# Fitting a minibinder to biotin carboxyl carrier protein

The starting design is a helical minibinder of 69 residues, modelled with its second and third helices against the strands and loops of its target, the biotin carboxyl carrier protein of Escherichia coli acetyl-CoA carboxylase.

Target: MAVTEILSPLPGVFYRKPAPDSAPFLENGDTVQESTVIGLIEIMKQFNEIHAETTGTNIQFKVENGEEVEPGQVLATIEII

Starting design: DDDDRFFTPRQRRVVDAFINWAIRMYRRSRRRGEDLENYLAIVDIYLAEYTPEQRRAIFRMAERRAARQ

Co-folded model of the target and the binder:
Amino acid sequence: MAVTEILSPLPGVFYRKPAPDSAPFLENGDTVQESTVIGLIEIMKQFNEIHAETTGTNIQFKVENGEEVEPGQVLATIEII
Amino acid sequence: DDDDRFFTPRQRRVVDAFINWAIRMYRRSRRRGEDLENYLAIVDIYLAEYTPEQRRAIFRMAERRAARQ
């Protein structure tokens, strides 16, 4: 079993949800594919979809909804294989 | 890839994540006929942290990846 990190491509504010009253895109433990949206990053008042970019299981988020992030910050881990 | 020499392994992973985001957003904007102004502003913010040599490498990496997709 190998674990990989999903790194933020952008600075800004990370959101787990598409809207404040919505369910999160994903829950901890979920399976993802390359195109799966894992969250949003808000920068310059624009909300940018962040995709997993790999297939994996058991996603574990390492940042909270509404937390500021920097490029290269770990957003989540996933298990691959 | 000769362009890897400009980045540490961790920087390369961040650059890869950025390139994937950039290609997706560019293609979405073209499909939707959207103005690229905001997209380019975000790209400029990202690139500000890199040297001119690194920026040229990022551009070549992005071009190669976009051409394969």
């Amino acid at each position: 079993m190998a674990v990989t990190e999903i790194l933020s491509p952008l600075p800004g504010v990370f959101y787990r949800k598409p809207a404040p009253d919505s369910a999160p895109f994903l829950e901890n433990g979920d399976t993802v594919q390359e195109s799966t949206v894992i969250g949003l990053i808000e920068i310059m008042k624009q909300f940018n979809e962040i995709h997993a970019e790999t297939t994996g299981t058991n996603i574990q988020f390492k940042v909270e909804n509404g937390e500021e992030v920097e490029p290269g910050q770990v957003l989540a881990t996933i298990e691959i294989i | 890839d000769d362009d890897d020499r400009f980045f540490t392994p961790r920087q390369r992973r961040v650059v890869d994540a950025f390139i994937n985001w950039a290609i997706r957003m560019y293609r979405r904007s073209r499909r939707r006929g959207e103005d690229l102004e905001n997209y380019l502003a975000i790209v400029d913010i990202y690139l500000a942290e890199y040297t001119p040599e690194q920026r040229r490498a990022i551009f070549r990496m992005a071009e190669r990846r976009a051409a394969r997709q």

In the middle of helix 2, V14, A17, F18 and W21 cover a largely nonpolar patch formed by the target's P9, L10, P71 and G72. Salt bridges flank it: R10 and R13 pair with target E5, and R24 with target E53. From helix 3, N38, A41, I42 and I45 lie against the target's I43, M44 and Q46.

All structures and effects here are computational: a prediction, rather than an assay, decides each outcome. Each step mutates the current lead, meaning the best design so far. Residues belong to the binder unless marked as the target's.

## Helix 3 and its neighbours

Step 1. Are N to R at position 20, S to K at 29 and I to D at 45 predicted to strengthen or weaken the complex?

Result: Neither, so the starting design remains the lead. R20 rests on target E53 as N20 does, and position 29 stays off the interface. D45 keeps target M44 but loses target I43, while A41 parts from target M44. This edge seems to tolerate some loss of packing.

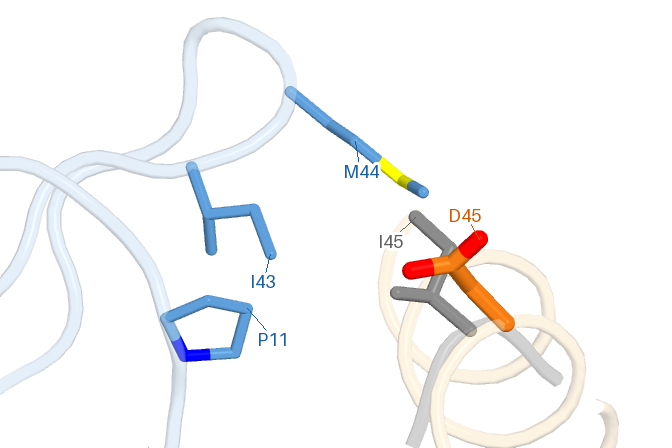
I to D at position 45 beside target P11, I43 and M44, with the old side chain gray, the new one orange and target residues blue. Dashes in these pictures mark polar contacts in a single prediction; the text follows the consensus of the predictions, so the two can differ.

Step 2. Will the modelled target be bound less tightly after R to Y at position 24, N to Y at 38 and I to F at 42?

Result: Yes, far less tightly in the prediction, and the lead stands. The original residues touch target H51, E53, Q46 and I43, but the variant cannot be placed reliably. Lost charge or added aromatic bulk could be responsible.

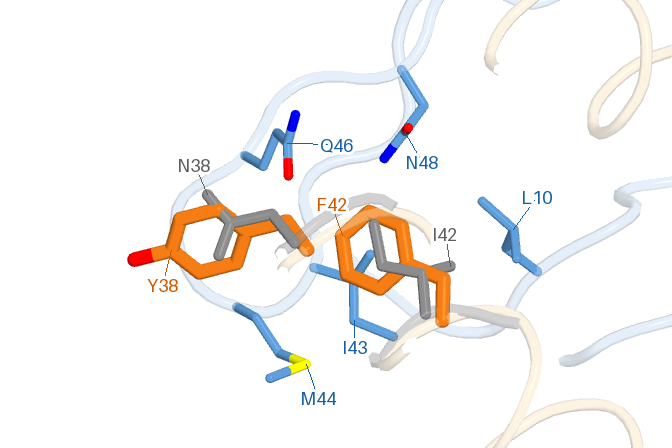
I to F at position 42 and N to Y at 38, with target L10, I43, M44, Q46 and N48.

Step 3. How would you characterise the effect of A to E at position 41 and R to E at 64?

Result: Neutral: predicted binding is essentially unaltered, and the lead stays. E41 still meets target M44, perhaps through its nonpolar stem, and position 64 has no lasting contact. Elsewhere, R10 gains target L7 and I45 loses target I43.

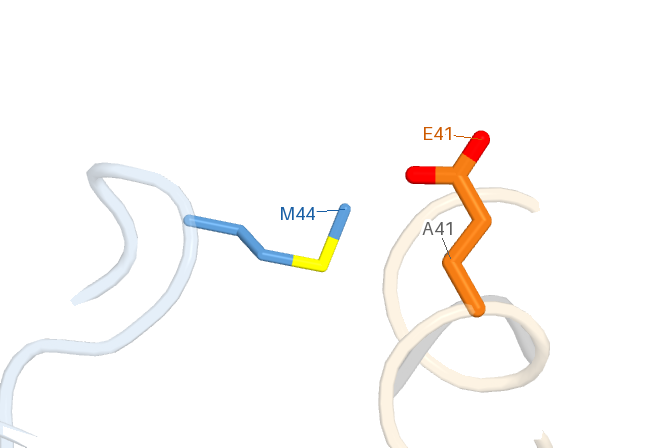
A to E at position 41, beside target M44.

## Along helix 2

Step 4. Briefly, what do R to T at position 13, V to L at 14 and F to W at 18 do to binding?

Result: They impair predicted binding and are dropped. No dependable binding arrangement emerges. Threonine cannot reproduce R13's salt bridge to target E5, and the larger side chains may crowd target P71, G72 and L10.

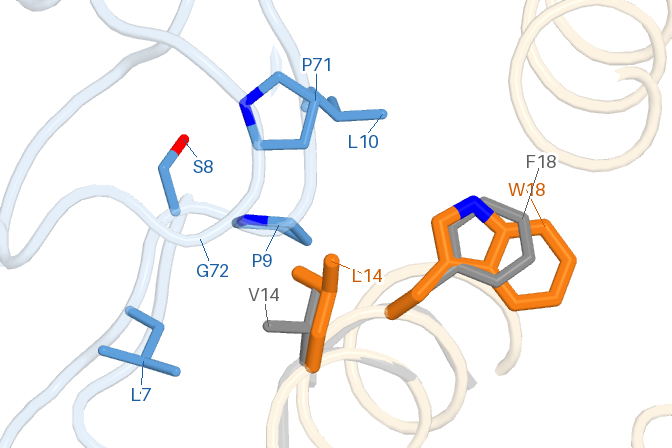
V to L at position 14 and F to W at 18, with target P9, L10, P71 and G72.

Step 5. Are M to S at position 25 and D to S at 35 expected to increase affinity?

Result: Yes, a large increase is expected, and this becomes the current lead. M25 only grazes target N48, and neither loop residue D35 nor either serine holds a steady contact. I42 gains target L10, but the contacts hardly explain so large a change.

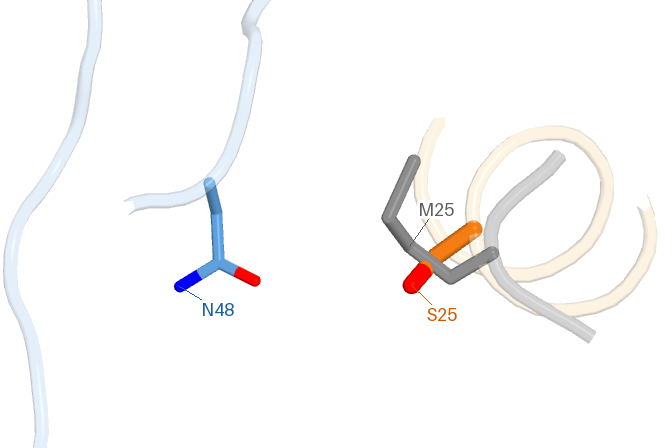
M to S at position 25, near target N48.

Step 6. Plainly, do N to R at position 20 and W to F at 21 help or harm binding?

Result: They greatly harm predicted binding and are not kept. R20 still touches target E53. F21 retains tryptophan's partners, target P9, L10 and N48, and adds target I50, while A17 loses target P9. Since R20 is tolerated in step 1, suspicion falls on the smaller ring, which may fill this surface less well.

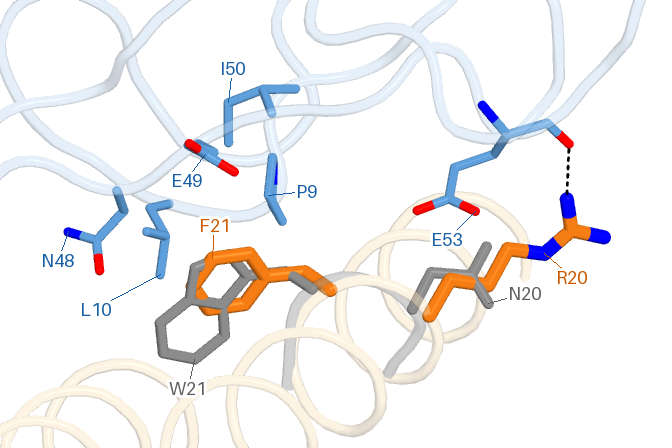
W to F at position 21 and N to R at 20, with target P9, L10, N48, I50 and E53.

Step 7. Do F to I at position 18, N to H at 20 and R to S at 24 strengthen or weaken the modelled complex?

Result: They are predicted to weaken it greatly, so the lead holds. R24 lies against target H51, pairs with target E53 and hydrogen-bonds to the backbone of target E34. S24 offers only a hydrogen bond to target E53, which H20 scarcely reaches. The binder shifts, position 18 moves from target L10 to P9, and N38, A41 and I42 lose contacts. R28 takes over target H51 and E53, apparently without making up the loss.

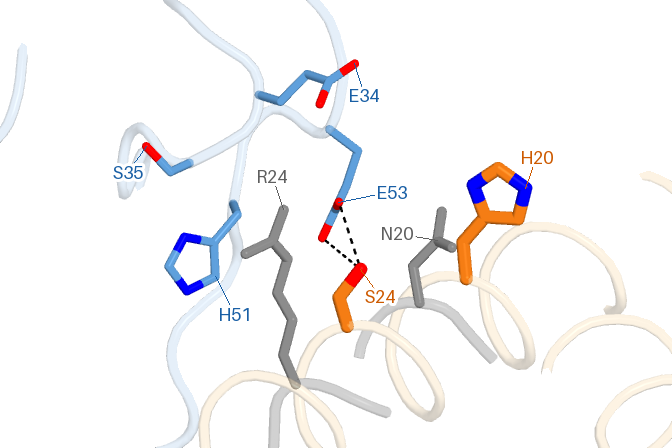
R to S at position 24 and N to H at 20, with target E34, S35, H51 and E53.

Step 8. Will the target be held less tightly after R to N at position 10 and R to M at 24?

Result: Yes, far less tightly by prediction, and both are discarded. The variant has no reliable placement. Neutral side chains cannot form the arginines' salt bridges to target E5 and E53, which may loosen both ends of helix 2.

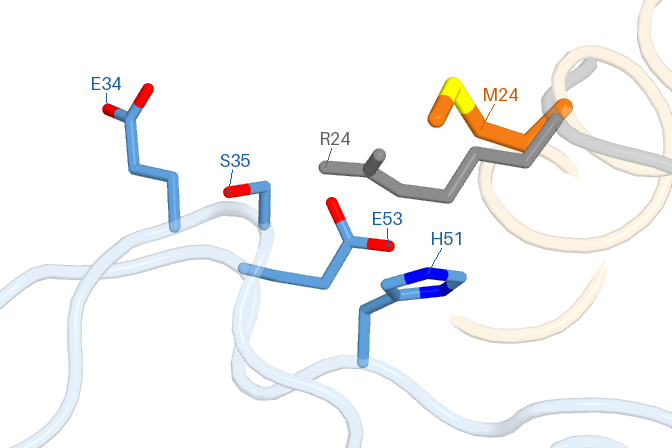
R to M at position 24, with target E34, S35, H51 and E53.

Step 9. What is the effect on binding of A to K at position 17 and I to V at 45?

Result: Very unfavourable: computed binding suffers, and the lead is unchanged. K17 keeps alanine's contact with target P9 and adds target L7, a hydrogen bond to target H51's backbone and a salt bridge to target E53. V45 still meets target M44. However, W21 loses target P9, R24 loses target E34 and I42 loses target L10. New polar contacts may not repay the disturbance to existing ones.

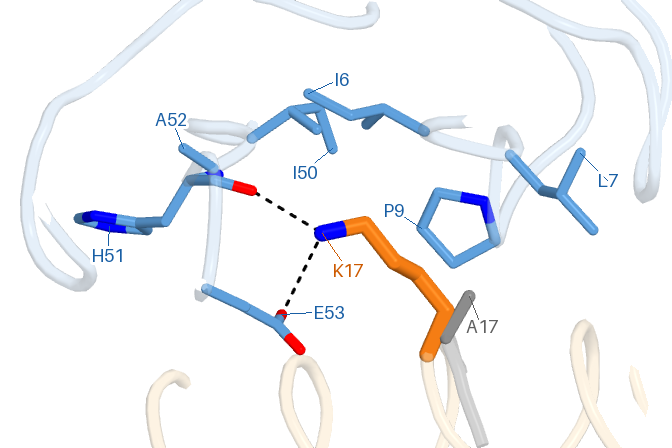
A to K at position 17, with target L7, P9, H51 and E53.

Step 10. In brief, how do V to R at position 14 and W to L at 21 affect binding?

Result: They severely impair predicted binding and are set aside. Where the variant sits is uncertain. Arginine plausibly fits poorly in valine's place against target P71 and G72, and leucine lacks the broad ring that covers target P9, L10 and N48.

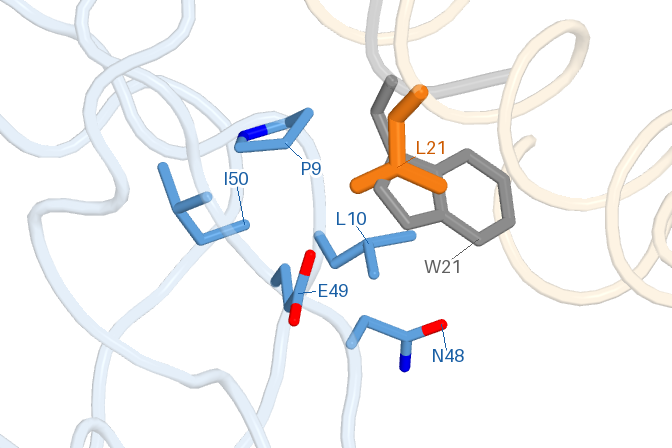
W to L at position 21, with target P9, L10 and N48.

## Where both helices meet the target

Step 11. Should A to F at position 17 and I to G at 42 increase affinity?

Result: Yes, an increase is expected, and both pass into the current lead. Position 17 trades target P9 for a wider surface on target I6, L7 and E53. Glycine gives up target L10 and I43, which Y46 now covers. R13 gains a hydrogen bond to target T4, while V14, F18 and N38 lose some packing. Neither mutation can be credited alone.

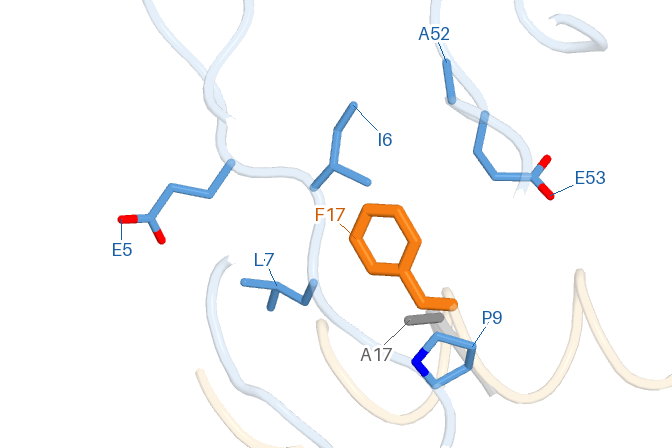
A to F at position 17, with target I6, L7, P9 and E53.

Step 12. Put plainly, do N to A at position 20 and G to I at 42 help or harm?

Result: They harm predicted binding, so the lead stays. A20 still touches target E53, but the restored I42 only brushes target L10. Y46 leaves target L10 for P11, and I45 loses target M44. Competition between I42 and Y46 is one possible cause, and the loss of a polar group beside target E53 is another.

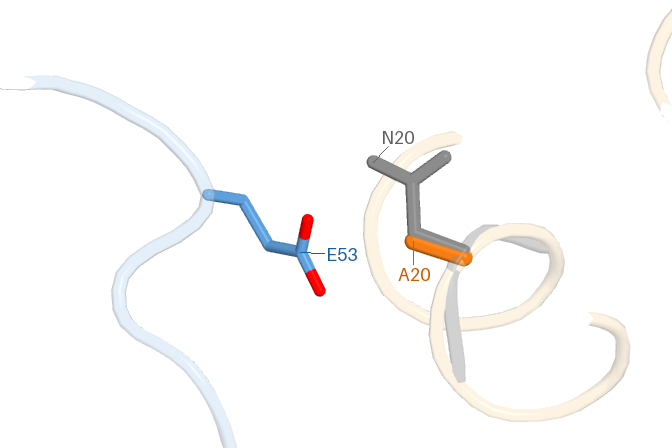
N to A at position 20, beside target E53.

Step 13. Do V to Y at position 14 and R to A at 24 strengthen or weaken the complex?

Result: They greatly weaken the modelled complex and are rejected. Y14 keeps target G72, adds target P9 and P71, and hydrogen-bonds to target P9's backbone. A24, however, loses target H51 and the salt bridge to target E53. R10's hydrogen bond to target G72 and R28's salt bridge to target E49 also go. These losses may outweigh the added packing.

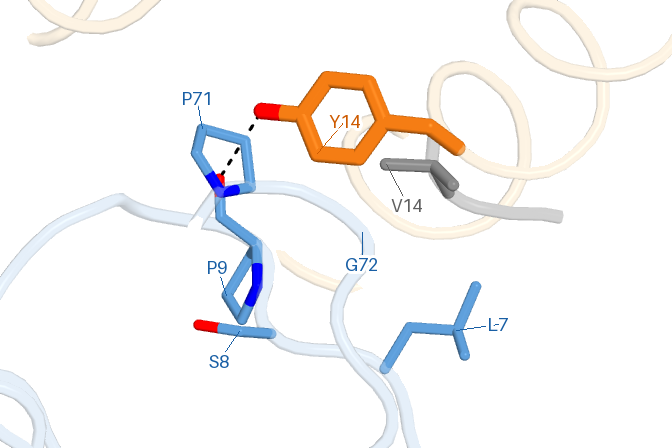
V to Y at position 14, with target P9, P71 and G72.

Step 14. Will the target be bound less tightly after Y to W at position 39, G to I at 42 and Y to V at 46?

Result: No, more tightly in the prediction, and the current lead takes all three. I42 settles on target I43 in place of Y46, while V46 only skims target P9, L10 and P11. N38 meets target Q46 with a hydrogen bond, and A41 meets target M44. Position 39 has no lasting contact before or after. The contrast with step 12 suggests that shrinking position 46 makes room for I42, though positions 20 and 39 also differ.

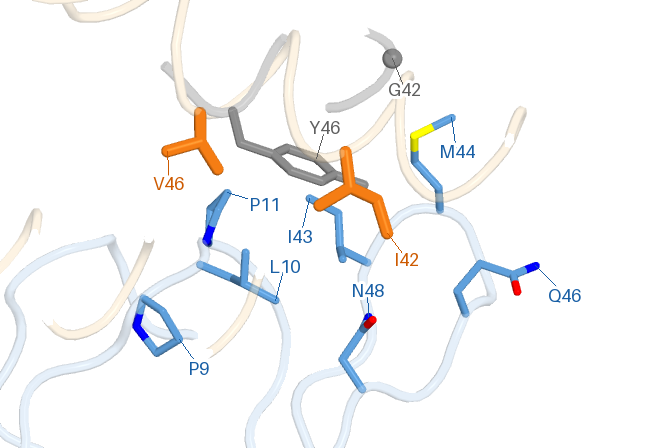
Y to V at position 46 and G to I at 42, with target P9, L10, P11 and I43.

## The target's first strand and the rim

Step 15. How would you describe the effect of R to K at position 10 and F to A at 17?

Result: Neutral: predicted binding is about the same, and the lead is retained. K10, like arginine, just grazes target G72. A17 exchanges target I6, L7 and E53 for target P9, and R13 loses its hydrogen bonds to target T4 and E5. The ring at 17 appears dispensable in this setting.

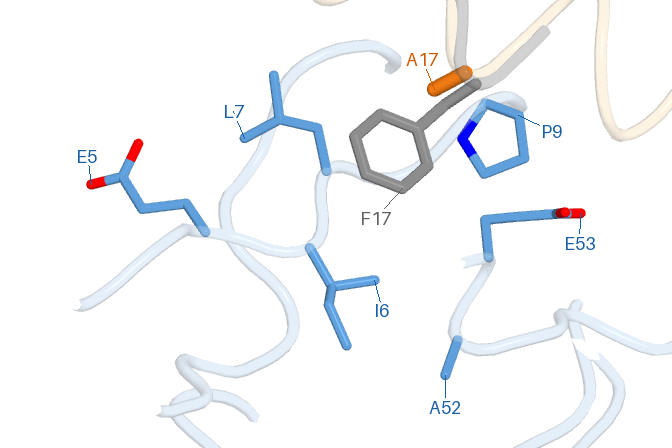
F to A at position 17, with target I6, L7, P9 and E53.

Step 16. Briefly, what do R to L at position 10 and F to H at 18 mean for binding?

Result: They sharply impair predicted binding and are dropped. The variant finds no convincing placement. In the lead, R10 only skims target G72, and F18 target P9 and L10, so direct contacts explain little. The charge at 10 may matter, or F18 may support the binder's own fold.

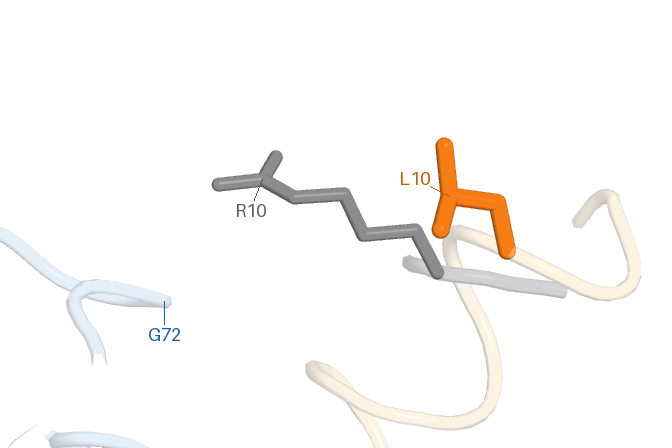
R to L at position 10 near target G72, with the variant laid onto the earlier design's pose.

Step 17. Is higher affinity expected from R to L at position 10, F to Y at 17 and R to M at 24?

Result: No, a large decrease is expected, and the lead stands. Y17 keeps target I6 and L7, swaps target E53 for P9, and hydrogen-bonds to target E5's backbone. Neither L10 nor M24 holds the target. Losing R24's links to target E34, H51 and E53 is a likely contributor.

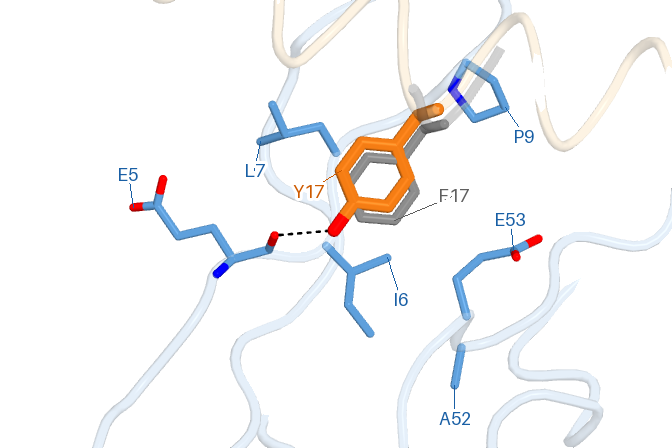
F to Y at position 17, with target E5, I6, L7, P9 and E53.

Step 18. In plain terms, do R to A at position 13 and N to V at 38 help or harm binding?

Result: Neither, really, in the prediction, so the lead stays. A13 gives up the hydrogen bonds to target T4 and E5 and the salt bridge to the latter, and hardly reaches target L7. V38 touches target Q46 without asparagine's hydrogen bond. Such polar contacts may be worth little where water competes for them.

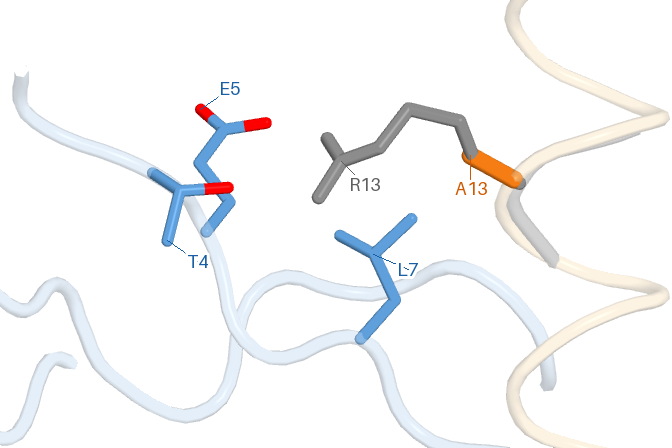
R to A at position 13, with target T4, E5 and L7.

Step 19. Do N to F at position 38 and E to D at 49 strengthen or weaken the complex?

Result: They are predicted to do neither and are not carried forward. F38 lies against target Q46 without the hydrogen bond, and D49 loses a marginal contact with target P71. Both positions appear permissive.

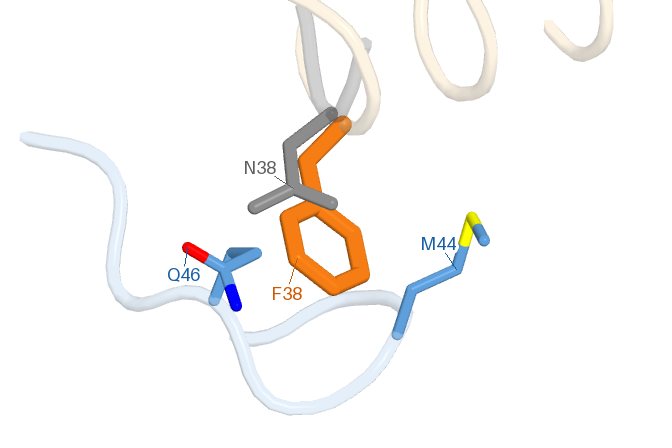
N to F at position 38, with target M44 and Q46.

## What the target wants from a binder

The best design overall comes from step 14, with a confidently modelled interface and far better predicted binding than the start. It carries F17, S25, S35, W39 and V46, with position 42 back to isoleucine.

Final design: DDDDRFFTPRQRRVVDFFINWAIRSYRRSRRRGESLENWLAIVDIVLAEYTPEQRRAIFRMAERRAARQ

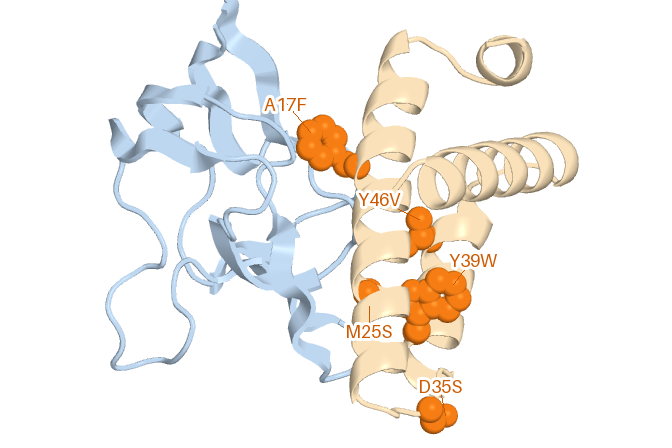
The whole final complex, with the target pale blue, the binder pale orange and side chains that differ from the start as orange spheres.

Because every step combines mutations, preferences at single positions are inferences. The predictions favour an interface carried by helix 2: arginine at 24 against target H51 and E53, tryptophan at 21 over target P9, L10 and N48, and compact valine at 14 beside target P71 and G72. They also favour phenylalanine at 18 and a positive charge at 10, despite sparse contacts. Every variant that gives up one of these features fares worse.

Position 17 accepts nonpolar alanine or phenylalanine, whereas the variants with lysine or tyrosine do poorly. On helix 3, the predictions favour nonpolar cover for target I43, best supplied here by I42 alongside a small residue at 46. Serines at 25 and 35 are favoured as a pair, for unclear reasons, while positions 13, 38 and 41 allow more variety.

The changes to avoid, by these predictions, are removing the charge at 24, shrinking the ring at 21, enlarging position 14, and adding contacts at the expense of those the central residues already make.